Scientist: The target is the ACB domain-containing protein from leotiomyceta: MVTQSEAFKKAAEESKQLTSKPSNEDLLEIYALYKIGTGEDVEKAPAPGGKAKLKAWQKAVDDGITVEQAQEKYVAKVEEMKTTYGFDANKQPEAVGQE
The starting antibody Fv, numbered sequentially along each chain, heavy chain then light chain: VH: EVQLVESGAEVKKPGASVKVSCKASGYTFTSSLMHWVRQAPGQRLEWMGWIHPKNGITKYSQKFQDRVTITRDTSASTAYMELSSLRSEDTAIYYCARAGISVKKIKGDYKVVRNWYWGQGTLVTVSS VL: QSALTQPASVSGSPGQSITISCTGTSSDIGSSNRVSWFQQHPGKAPKLMLYDVSNRPSGVSSRFSGSKSGNTASLTISGLQAEDEADYYCSSVTYKRPYVFGGGTKLTVL

Folding the sequences together gives this model.
């Protein structure tokens, strides 16, 4: 199984604590990065209800994003999103960009 | 190399508006917040607001929110700040600044790295 | 609108250490690790010296260090050099509150 860095795990938790709703484009981006960062295989993915998620994931794989790069990019993207959309460490986490 | 090149100095009368441009190069324009910060002669820095160039989301200082509009043109990699209803107190240097975020692996884990890159500043003089 | 409080000026001799304070409230400095310090020489744009309280960007001397206690952040410059003579601004943001700058501190190297 893929080793997840502590920063990546923390960013995954924080992505559920944003105080306003991210754009669809940002949600798709962190979804794809999360799936690669956890080592999931896009060829085994179920067809999620939004085919856009599968497309974003497949594109990131096709762009050659490695597991390490995905974890790194995910941390950076979530930190940016905390500024853009607001963040509250005391908010009850919601399921965002994970599945 | 990151560069932010601002438009030239402006002289305005009270009641007019000014629009300062900031052309970015050397990075992906849509990847970082763009801030506007001003400094009156001999005075402190004042944060005016930011825009996220990818989606156009803005946040403004309460002091300026009624008079400032920050926009961008992604095809030109250019941000704009417009300040309306100018007063003599608005005489200042207006800076754009890119607030960059990246991540580096340090001591076996990822750390957030921030940096700021500034334009050269645009002098706006408001006088009768 | 609140401002962060800095001393108007500080001074030191070459080789000494000096500290510049930045005091806010529990809703800015007290609740946030997003504290930055900027150096500004006359006629120049500011330069980021520290971010997130104590982190140095690439190219910033290890003589610059930062800390935070309660509602006060501090910038310490050790081994003071003539080139350190400048204005220094702190800034703070939380993920809930917009950016605010301190009033600035003029550092004189004697």
């Amino acid at each position: 199984m893929v080793t997840q860095s502590e920063a990546f795990k923390k960013a995954a938790e924080e992505s559920k604590q944003l105080t306003s709703k991210p754009s669809n484009e940002d949600l798709l981006e962190i979804y794809a990065l999360y799936k690669i960062g956890t080592g999931e295989d896009v060829e085994k993915a179920p067809a999620p209800g939004g085919k856009a998620k599968l497309k974003a994931w497949q594109k990131a794989v096709d762009d050659g994003i490695t597991v390490e790069q995905a974890q790194e990019k995910y941390v950076a993207k979530v930190e940016e999103m905390k500024t853009t959309y607001g963040f509250d460490a005391n908010k009850q986490p919601e399921a965002v960009g994970q599945e | 190399e990151v560069q932010l090149v601002e438009s030239g100095a402006e002289v305005k009368k009270p009641g007019a508006s000014v629009k300062v441009s900031c052309k970015a190069s050397g990075y992906t324009f849509t990847s970082s917040l763009m801030h506007w910060v001003r400094q009156a002669p001999g005075q402190r820095l004042e944060w005016m607001g930011w825009i996220h160039p990818k989606n156009g989301i803005t946040k403004y200082s309460q002091k300026f929110q009624d008079r400032v509009t920050i926009t961008r043109d992604t095809s030109a990699s250019t941000a704009y700040m417009e300040l309306s209803s100018l007063r003599s107190e608005d005489t200042a240097i207006y800076y754009c600044a890119r607030a960059g975020i990246s991540v580096k692996k340090i001591k076996g884990d990822y750390k957030v790295v921030r940096n700021w890159y500034w334009g050269q500043g645009t002098l706006v003089t408001v006088s009768s | 609108q609140s401002a962060l409080t800095q001393p108007a000026s500080v001074s030191g001799s070459p080789g000494q250490s000096i500290t510049i304070s930045c005091t806010g409230t529990s809703s800015d400095i007290g609740s946030s690790n997003r504290v930055s310090w900027f150096q500004q020489h006359p006629g120049k744009a500011p330069k980021l010296m520290l971010y997130d309280v104590s982190n140095r960007p690439s190219g910033v001397s290890s003589r610059f260090s930062g800390s935070k206690s309660g509602n006060t952040a501090s910038l310490t410059i050790s081994g003071l050099q003539a080139e350190d003579e400048a204005d220094y601004y702190c800034s703070s943001v939380t993920y809930k509150r917009p950016y605010v700058f301190g009033g600035g501190t003029k550092l004189t190297v004697l």
Every structure and every effect on binding here is computed, not measured at the bench. What is heavy-chain S32K likely to do to binding? S32 sits in CDR-H1 and has no steady contact with the target.

Colleague: Likely diminish it, and by a large margin in the predictions. With K32 the model no longer settles on a trustworthy placement, so there are no new contacts to read. S32 touches nothing steadily, so the contacts don't explain the drop. The parent stays as it is.

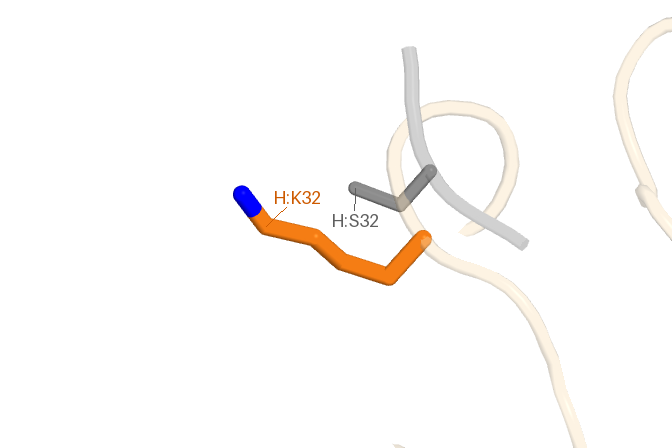
Close-up of heavy-chain S32K, old side chain in gray and new one in orange; no target residue is close enough to be drawn. The close-ups each come from a single predicted structure, whose polar contacts are dashed; the text counts only contacts that most of the models share.

Scientist: True or false: compared with the parent, heavy-chain V103I changes binding to the target very little? V103, in CDR-H3, packs against target E72, V75 and A76.

Colleague: False; predicted binding deteriorates. I103 keeps all three contacts, but the light chain loses some of its own: Y95 gives up its H-bond to target E79 and its packing on K82, and K96 no longer packs on D88. Perhaps the slightly larger side chain shifts the fit. The mutation is dropped.

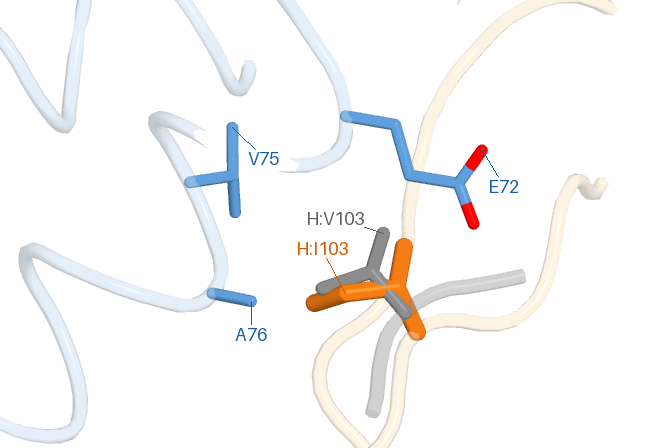
Close-up of heavy-chain V103I, with target E72, V75 and A76.

Scientist: Good or bad for binding: heavy-chain R114Y? R114 is in CDR-H3, where it packs on target E79 and forms a salt bridge with it.

Colleague: Bad, with a large predicted loss. The complex can't be placed reliably with Y114. Tyrosine has no positive charge to pair with E79, which probably matters here. The parent keeps R114.

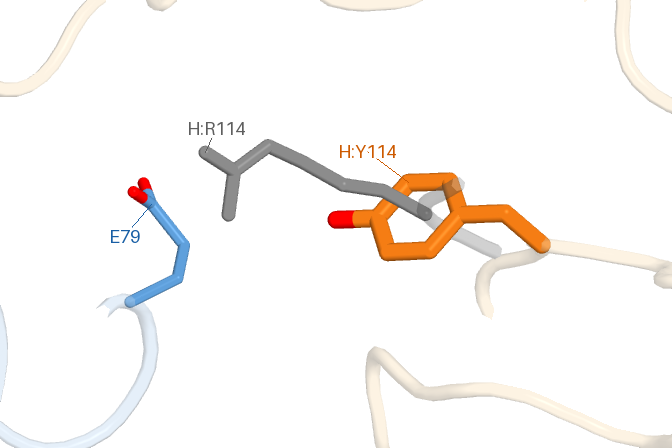
Close-up of heavy-chain R114Y laid onto the parent's pose, with target E79.

Scientist: Would S31E + W50V + N55L + D109A, all heavy-chain, strengthen how the binder grips the target? S31 has no steady contact. W50 packs on target T83 and T84, and N55 H-bonds to Y85. D109 H-bonds to S5 and to the backbone of A7, and packs on E6.

Colleague: No, the grip is predicted to weaken greatly. No dependable interface emerges for any of the four new residues. The set removes a large aromatic and two H-bonding side chains, a plausible cause, but nothing here says which mutation does the damage. None is kept.

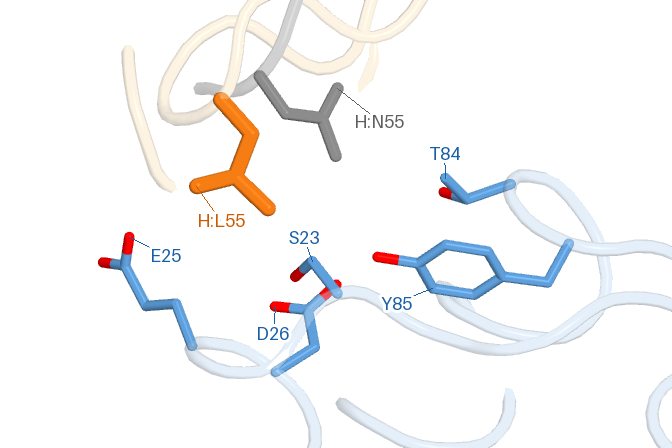
Close-up of heavy-chain N55L, with target S23, E25, D26, T84 and Y85.

Scientist: Back to position 103. What is heavy-chain V103Y likely to do to binding? V103 still packs on target E72, V75 and A76.

Colleague: Likely diminish it, heavily, by the predictions. The modelled complex loses its defined arrangement. Tyrosine is much bulkier than valine, and the space beside V75 and A76 may not admit it. V103 stays.

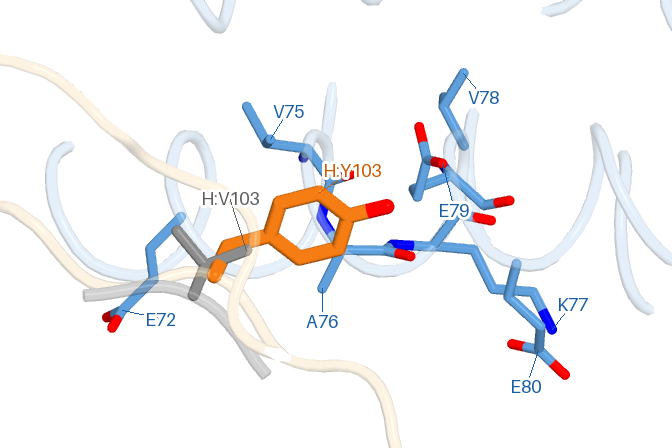
Close-up of heavy-chain V103Y laid onto the parent's pose, with target residues including E72, V75, A76 and E79.

Scientist: True or false: compared with the parent, heavy-chain V103R changes binding to the target very little? The same valine contacts are at stake, with an acidic residue, E72, among them.

Colleague: False; binding is predicted to deteriorate badly. Again the model offers no placement to rely on. Having E72 nearby doesn't rescue the arginine, probably because a long, charged side chain suits V75 and A76 poorly. The parent is unchanged.

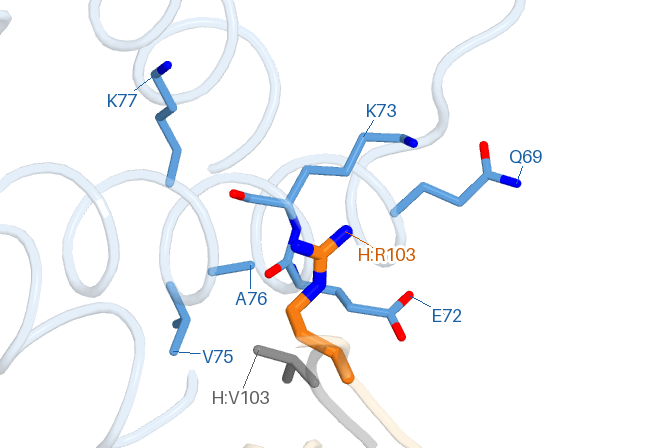
Close-up of heavy-chain V103R laid onto the parent's pose, with target residues including E72, K73, V75 and A76.

Scientist: Good or bad for binding: heavy-chain W50Q? W50, in CDR-H2, packs on target T83 and T84.

Colleague: Bad, and the predicted loss is large. Q50 leaves the model without a convincing pose. Glutamine is smaller and polar, so it likely can't replace the tryptophan's broad packing surface. W50 stays.

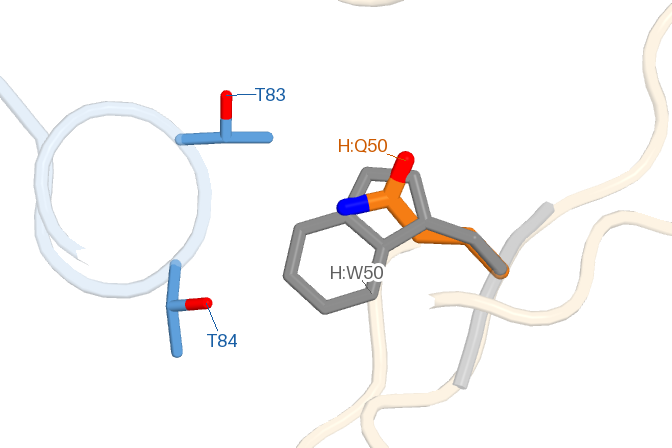
Close-up of heavy-chain W50Q laid onto the parent's pose, with target T83 and T84.

Scientist: Would light-chain R34S strengthen how the binder grips the target? R34 is in CDR-L1 and H-bonds to target T83.

Colleague: No, it is predicted to weaken the grip. S34 makes no steady contact, presumably because it is too short. Elsewhere, heavy-chain I57 loses its packing on T84, R114 its packing on E79, and light-chain Y95 its H-bond to E79. Two gains don't make up for this: heavy-chain D109 H-bonds to the backbone of E6, and light-chain Y95 packs on D88. R34 stays.

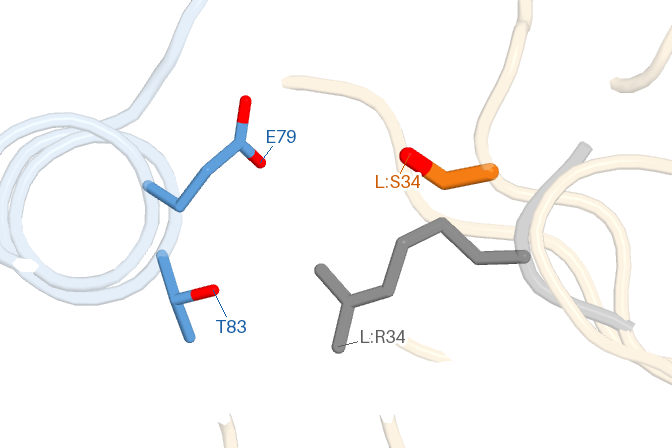
Close-up of light-chain R34S, with target E79 and T83.

Scientist: What is heavy-chain Y110F likely to do to binding? Y110, in CDR-H3, packs on target S5, Q71 and E72, and H-bonds to the backbone of E68.

Colleague: Likely enhance it, according to the predictions. F110 keeps the packing on S5, Q71 and E72 but gives up the H-bond. The aromatic ring seems to matter more here than the hydroxyl, which may cost more to bury than it returns. Y110F is carried forward, so the parent now has F110.

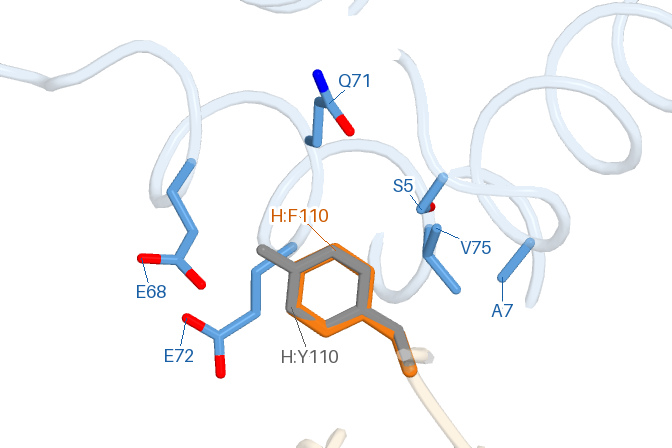
Close-up of heavy-chain Y110F, with target residues including S5, E68, Q71 and E72.

Scientist: True or false: compared with this new parent, heavy-chain L33P + H52I + F110Y with light-chain R34K changes binding very little? L33 packs on target T83. H52 H-bonds to E80 and packs on E80 and T84. F110 has the contacts you just gave, and R34 H-bonds to T83.

Colleague: False; predicted binding deteriorates sharply, and the model finds no reliable pose. F110Y only restores the starting residue, which had a well-defined interface, so it is unlikely to account for this alone. The other three can't be separated. All four are dropped.

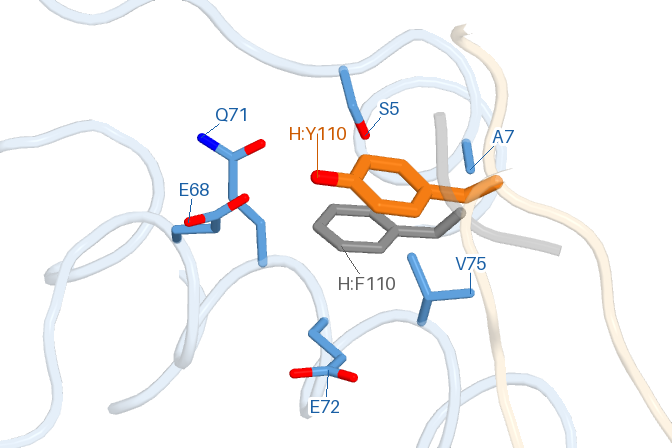
Close-up of heavy-chain F110Y laid onto the parent's pose, with target residues including S5, E68, Q71 and E72.

Scientist: Good or bad for binding: W50K + K54Y + D109L + F110G, all heavy-chain? In this parent W50 packs on target T84. K54 packs on E25 and forms salt bridges with E25 and E29, though it sits near the like-charged K77. D109 H-bonds to S5 and to the backbone of A7 and packs on E6, while F110 packs on S5, Q71 and E72.

Colleague: Bad, with a large predicted loss. The interface can't be modelled with any confidence. Two aromatics and two charged side chains go at once, so the failure isn't surprising, but no single mutation can be blamed. The parent stands.

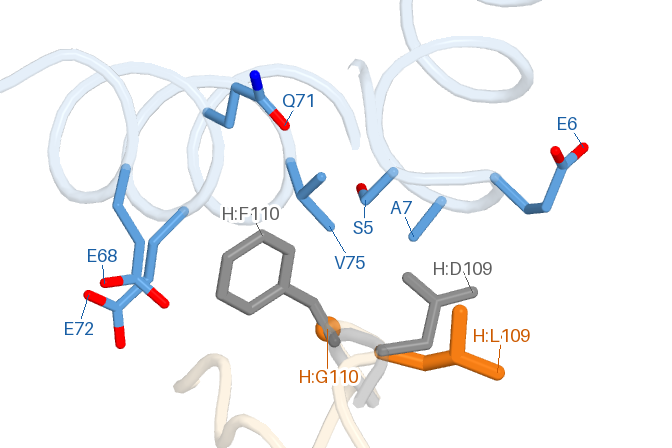
Close-up of heavy-chain D109L and F110G laid onto the parent's pose, with target residues including S5, E6, E68 and Q71.

Scientist: Would S32K + K54H + N55S + A99E, all heavy-chain, strengthen how the binder grips the target? S32 and A99 have no steady contact. K54 is as you describe, and N55 only grazes target D26 and Y85.

Colleague: Yes, it is predicted to strengthen binding. H54 H-bonds to E25 and packs on it, while K32, S55 and E99 make no steady contact. Light-chain Y99 now packs on T83, though Y95 loses its packing on F87. Replacing K54 may ease the repulsion from K77, but the gain belongs to the set. S32K, so harmful alone in the starting design, is tolerated in this company. All four carry forward.

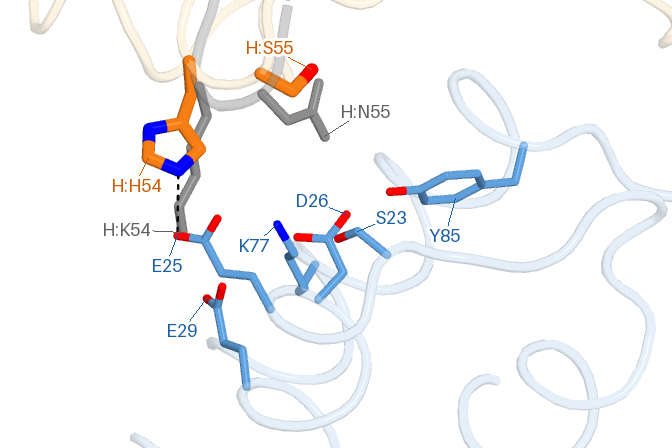
Close-up of heavy-chain K54H and N55S, with target residues including E25, D26, E29 and K77.

Scientist: What is light-chain R34E likely to do to binding? R34 still H-bonds to target T83.

Colleague: Likely diminish it, by a wide predicted margin. E34 lies close to target E79, and two negative charges probably repel. Heavy-chain H54 loses both its contacts with E25, and I57 its packing on T84. New contacts don't compensate: heavy-chain D109 H-bonds to the backbone of E6, the light-chain G30 backbone H-bonds to N90, and S31 packs on D88. R34 stays.

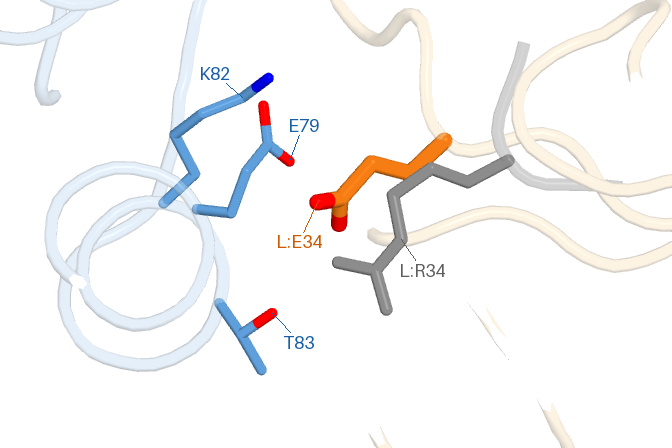
Close-up of light-chain R34E, with target E79, K82 and T83.

Scientist: True or false: compared with the parent, heavy-chain T58S changes binding to the target very little? T58, in CDR-H2, has no steady contact.

Colleague: True, as far as the predictions go. S58 makes no steady contact either, and it is a small, polar residue like threonine. The parent keeps T58.

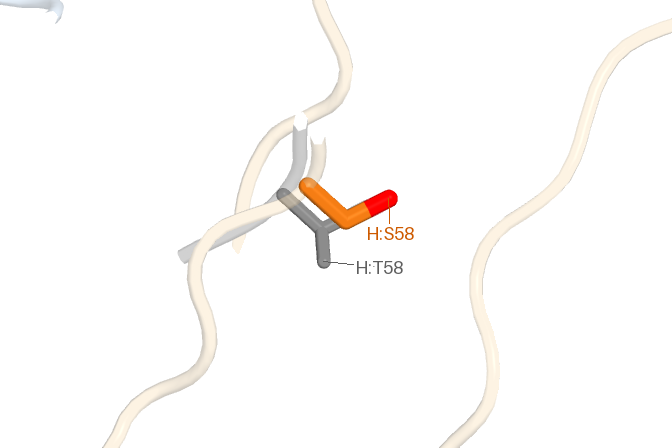
Close-up of heavy-chain T58S; no target residue is close enough to be drawn.

Scientist: Good or bad for binding: heavy-chain L33H? L33 packs on target T83.

Colleague: Good, by prediction. H33 still packs on T83 and adds an H-bond to T84, something leucine's side chain can't do. Light-chain Y99 loses its packing on T83, apparently a price worth paying. L33H joins the parent.

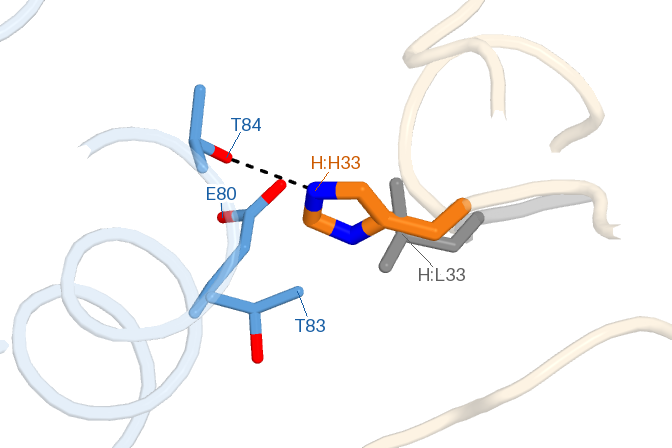
Close-up of heavy-chain L33H, with target E80, T83 and T84.

Scientist: Would heavy-chain E99Q + I101L + V112L with light-chain Y99W strengthen how the binder grips the target? I101 packs on target E79 and E80, and V112 on E79. E99 and light-chain Y99 barely reach T83.

Colleague: No, the grip is predicted to weaken greatly. L101 and L112 keep their predecessors' contacts, while Q99 and W99 make none that hold. Heavy-chain H33 gains an H-bond to E80, and light-chain Y95 gains an H-bond to E79 and packing on K82. Against that, heavy-chain H52 loses its H-bond to E80, I57 its packing on T84, and D109 its H-bond to S5. The contacts don't single out a culprit, and the parent remains.

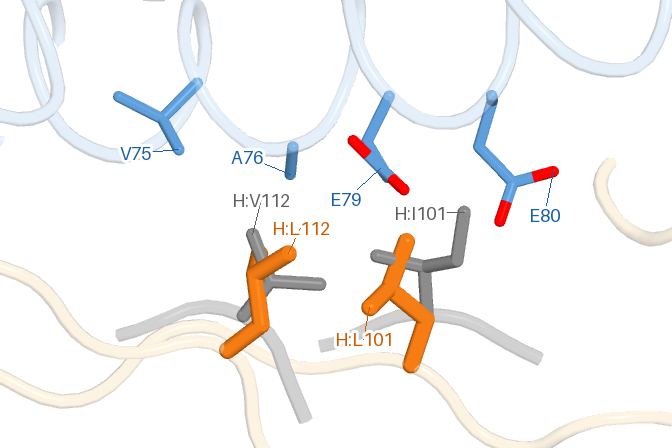
Close-up of heavy-chain I101L and V112L, with target V75, A76, E79 and E80.

Scientist: That is the last step. Which design is best overall?

Colleague: The parent from the L33H step. It carries heavy-chain S32K, L33H, K54H, N55S, A99E and Y110F, with the light chain unchanged, and is predicted to bind far better than the start: VH: EVQLVESGAEVKKPGASVKVSCKASGYTFTSKHMHWVRQAPGQRLEWMGWIHPHSGITKYSQKFQDRVTITRDTSASTAYMELSSLRSEDTAIYYCAREGISVKKIKGDFKVVRNWYWGQGTLVTVSS VL: QSALTQPASVSGSPGQSITISCTGTSSDIGSSNRVSWFQQHPGKAPKLMLYDVSNRPSGVSSRFSGSKSGNTASLTISGLQAEDEADYYCSSVTYKRPYVFGGGTKLTVL

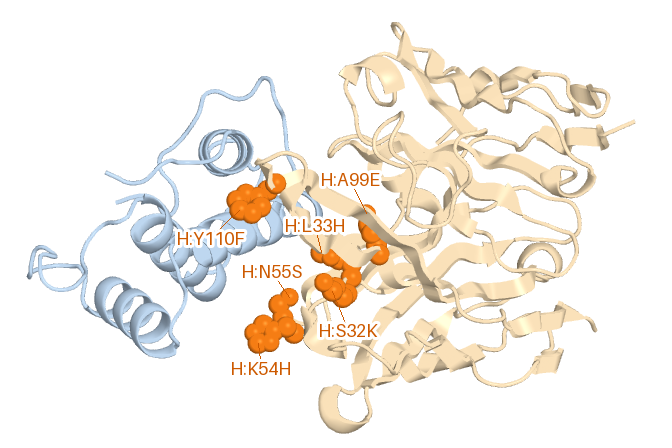
The whole final complex, target in pale blue and binder in pale orange, with the side chains that differ from the start as orange spheres.

Scientist: So what does this target want from a binder?

Colleague: The predictions favor a snug, largely heavy-chain interface on a surface rich in glutamates. At heavy-chain 103, keep valine against V75 and A76; isoleucine, tyrosine and arginine all do worse. At 110, use an aromatic, with phenylalanine preferred to tyrosine. At 50, keep tryptophan over T83 and T84, since glutamine alone is very costly. At 33, histidine improves on leucine.

Positive charge pays where it meets E79 or T83: keep arginine at heavy-chain 114 and light-chain 34. Serine at light-chain 34 is too little, and glutamate there is worse still.

Other lessons are less certain. Histidine at heavy-chain 54 looks suitable beside E25, but it arrives with three other mutations. D109 and H52 hold several contacts, yet they change only in failed sets, and K105, which forms a salt bridge with E68, is never tested. Position 58 tolerates a small swap. Avoid bulk or charge at 103, negative charge near E79, and the assumption that a residue without contacts is free to change: S32K alone is a warning.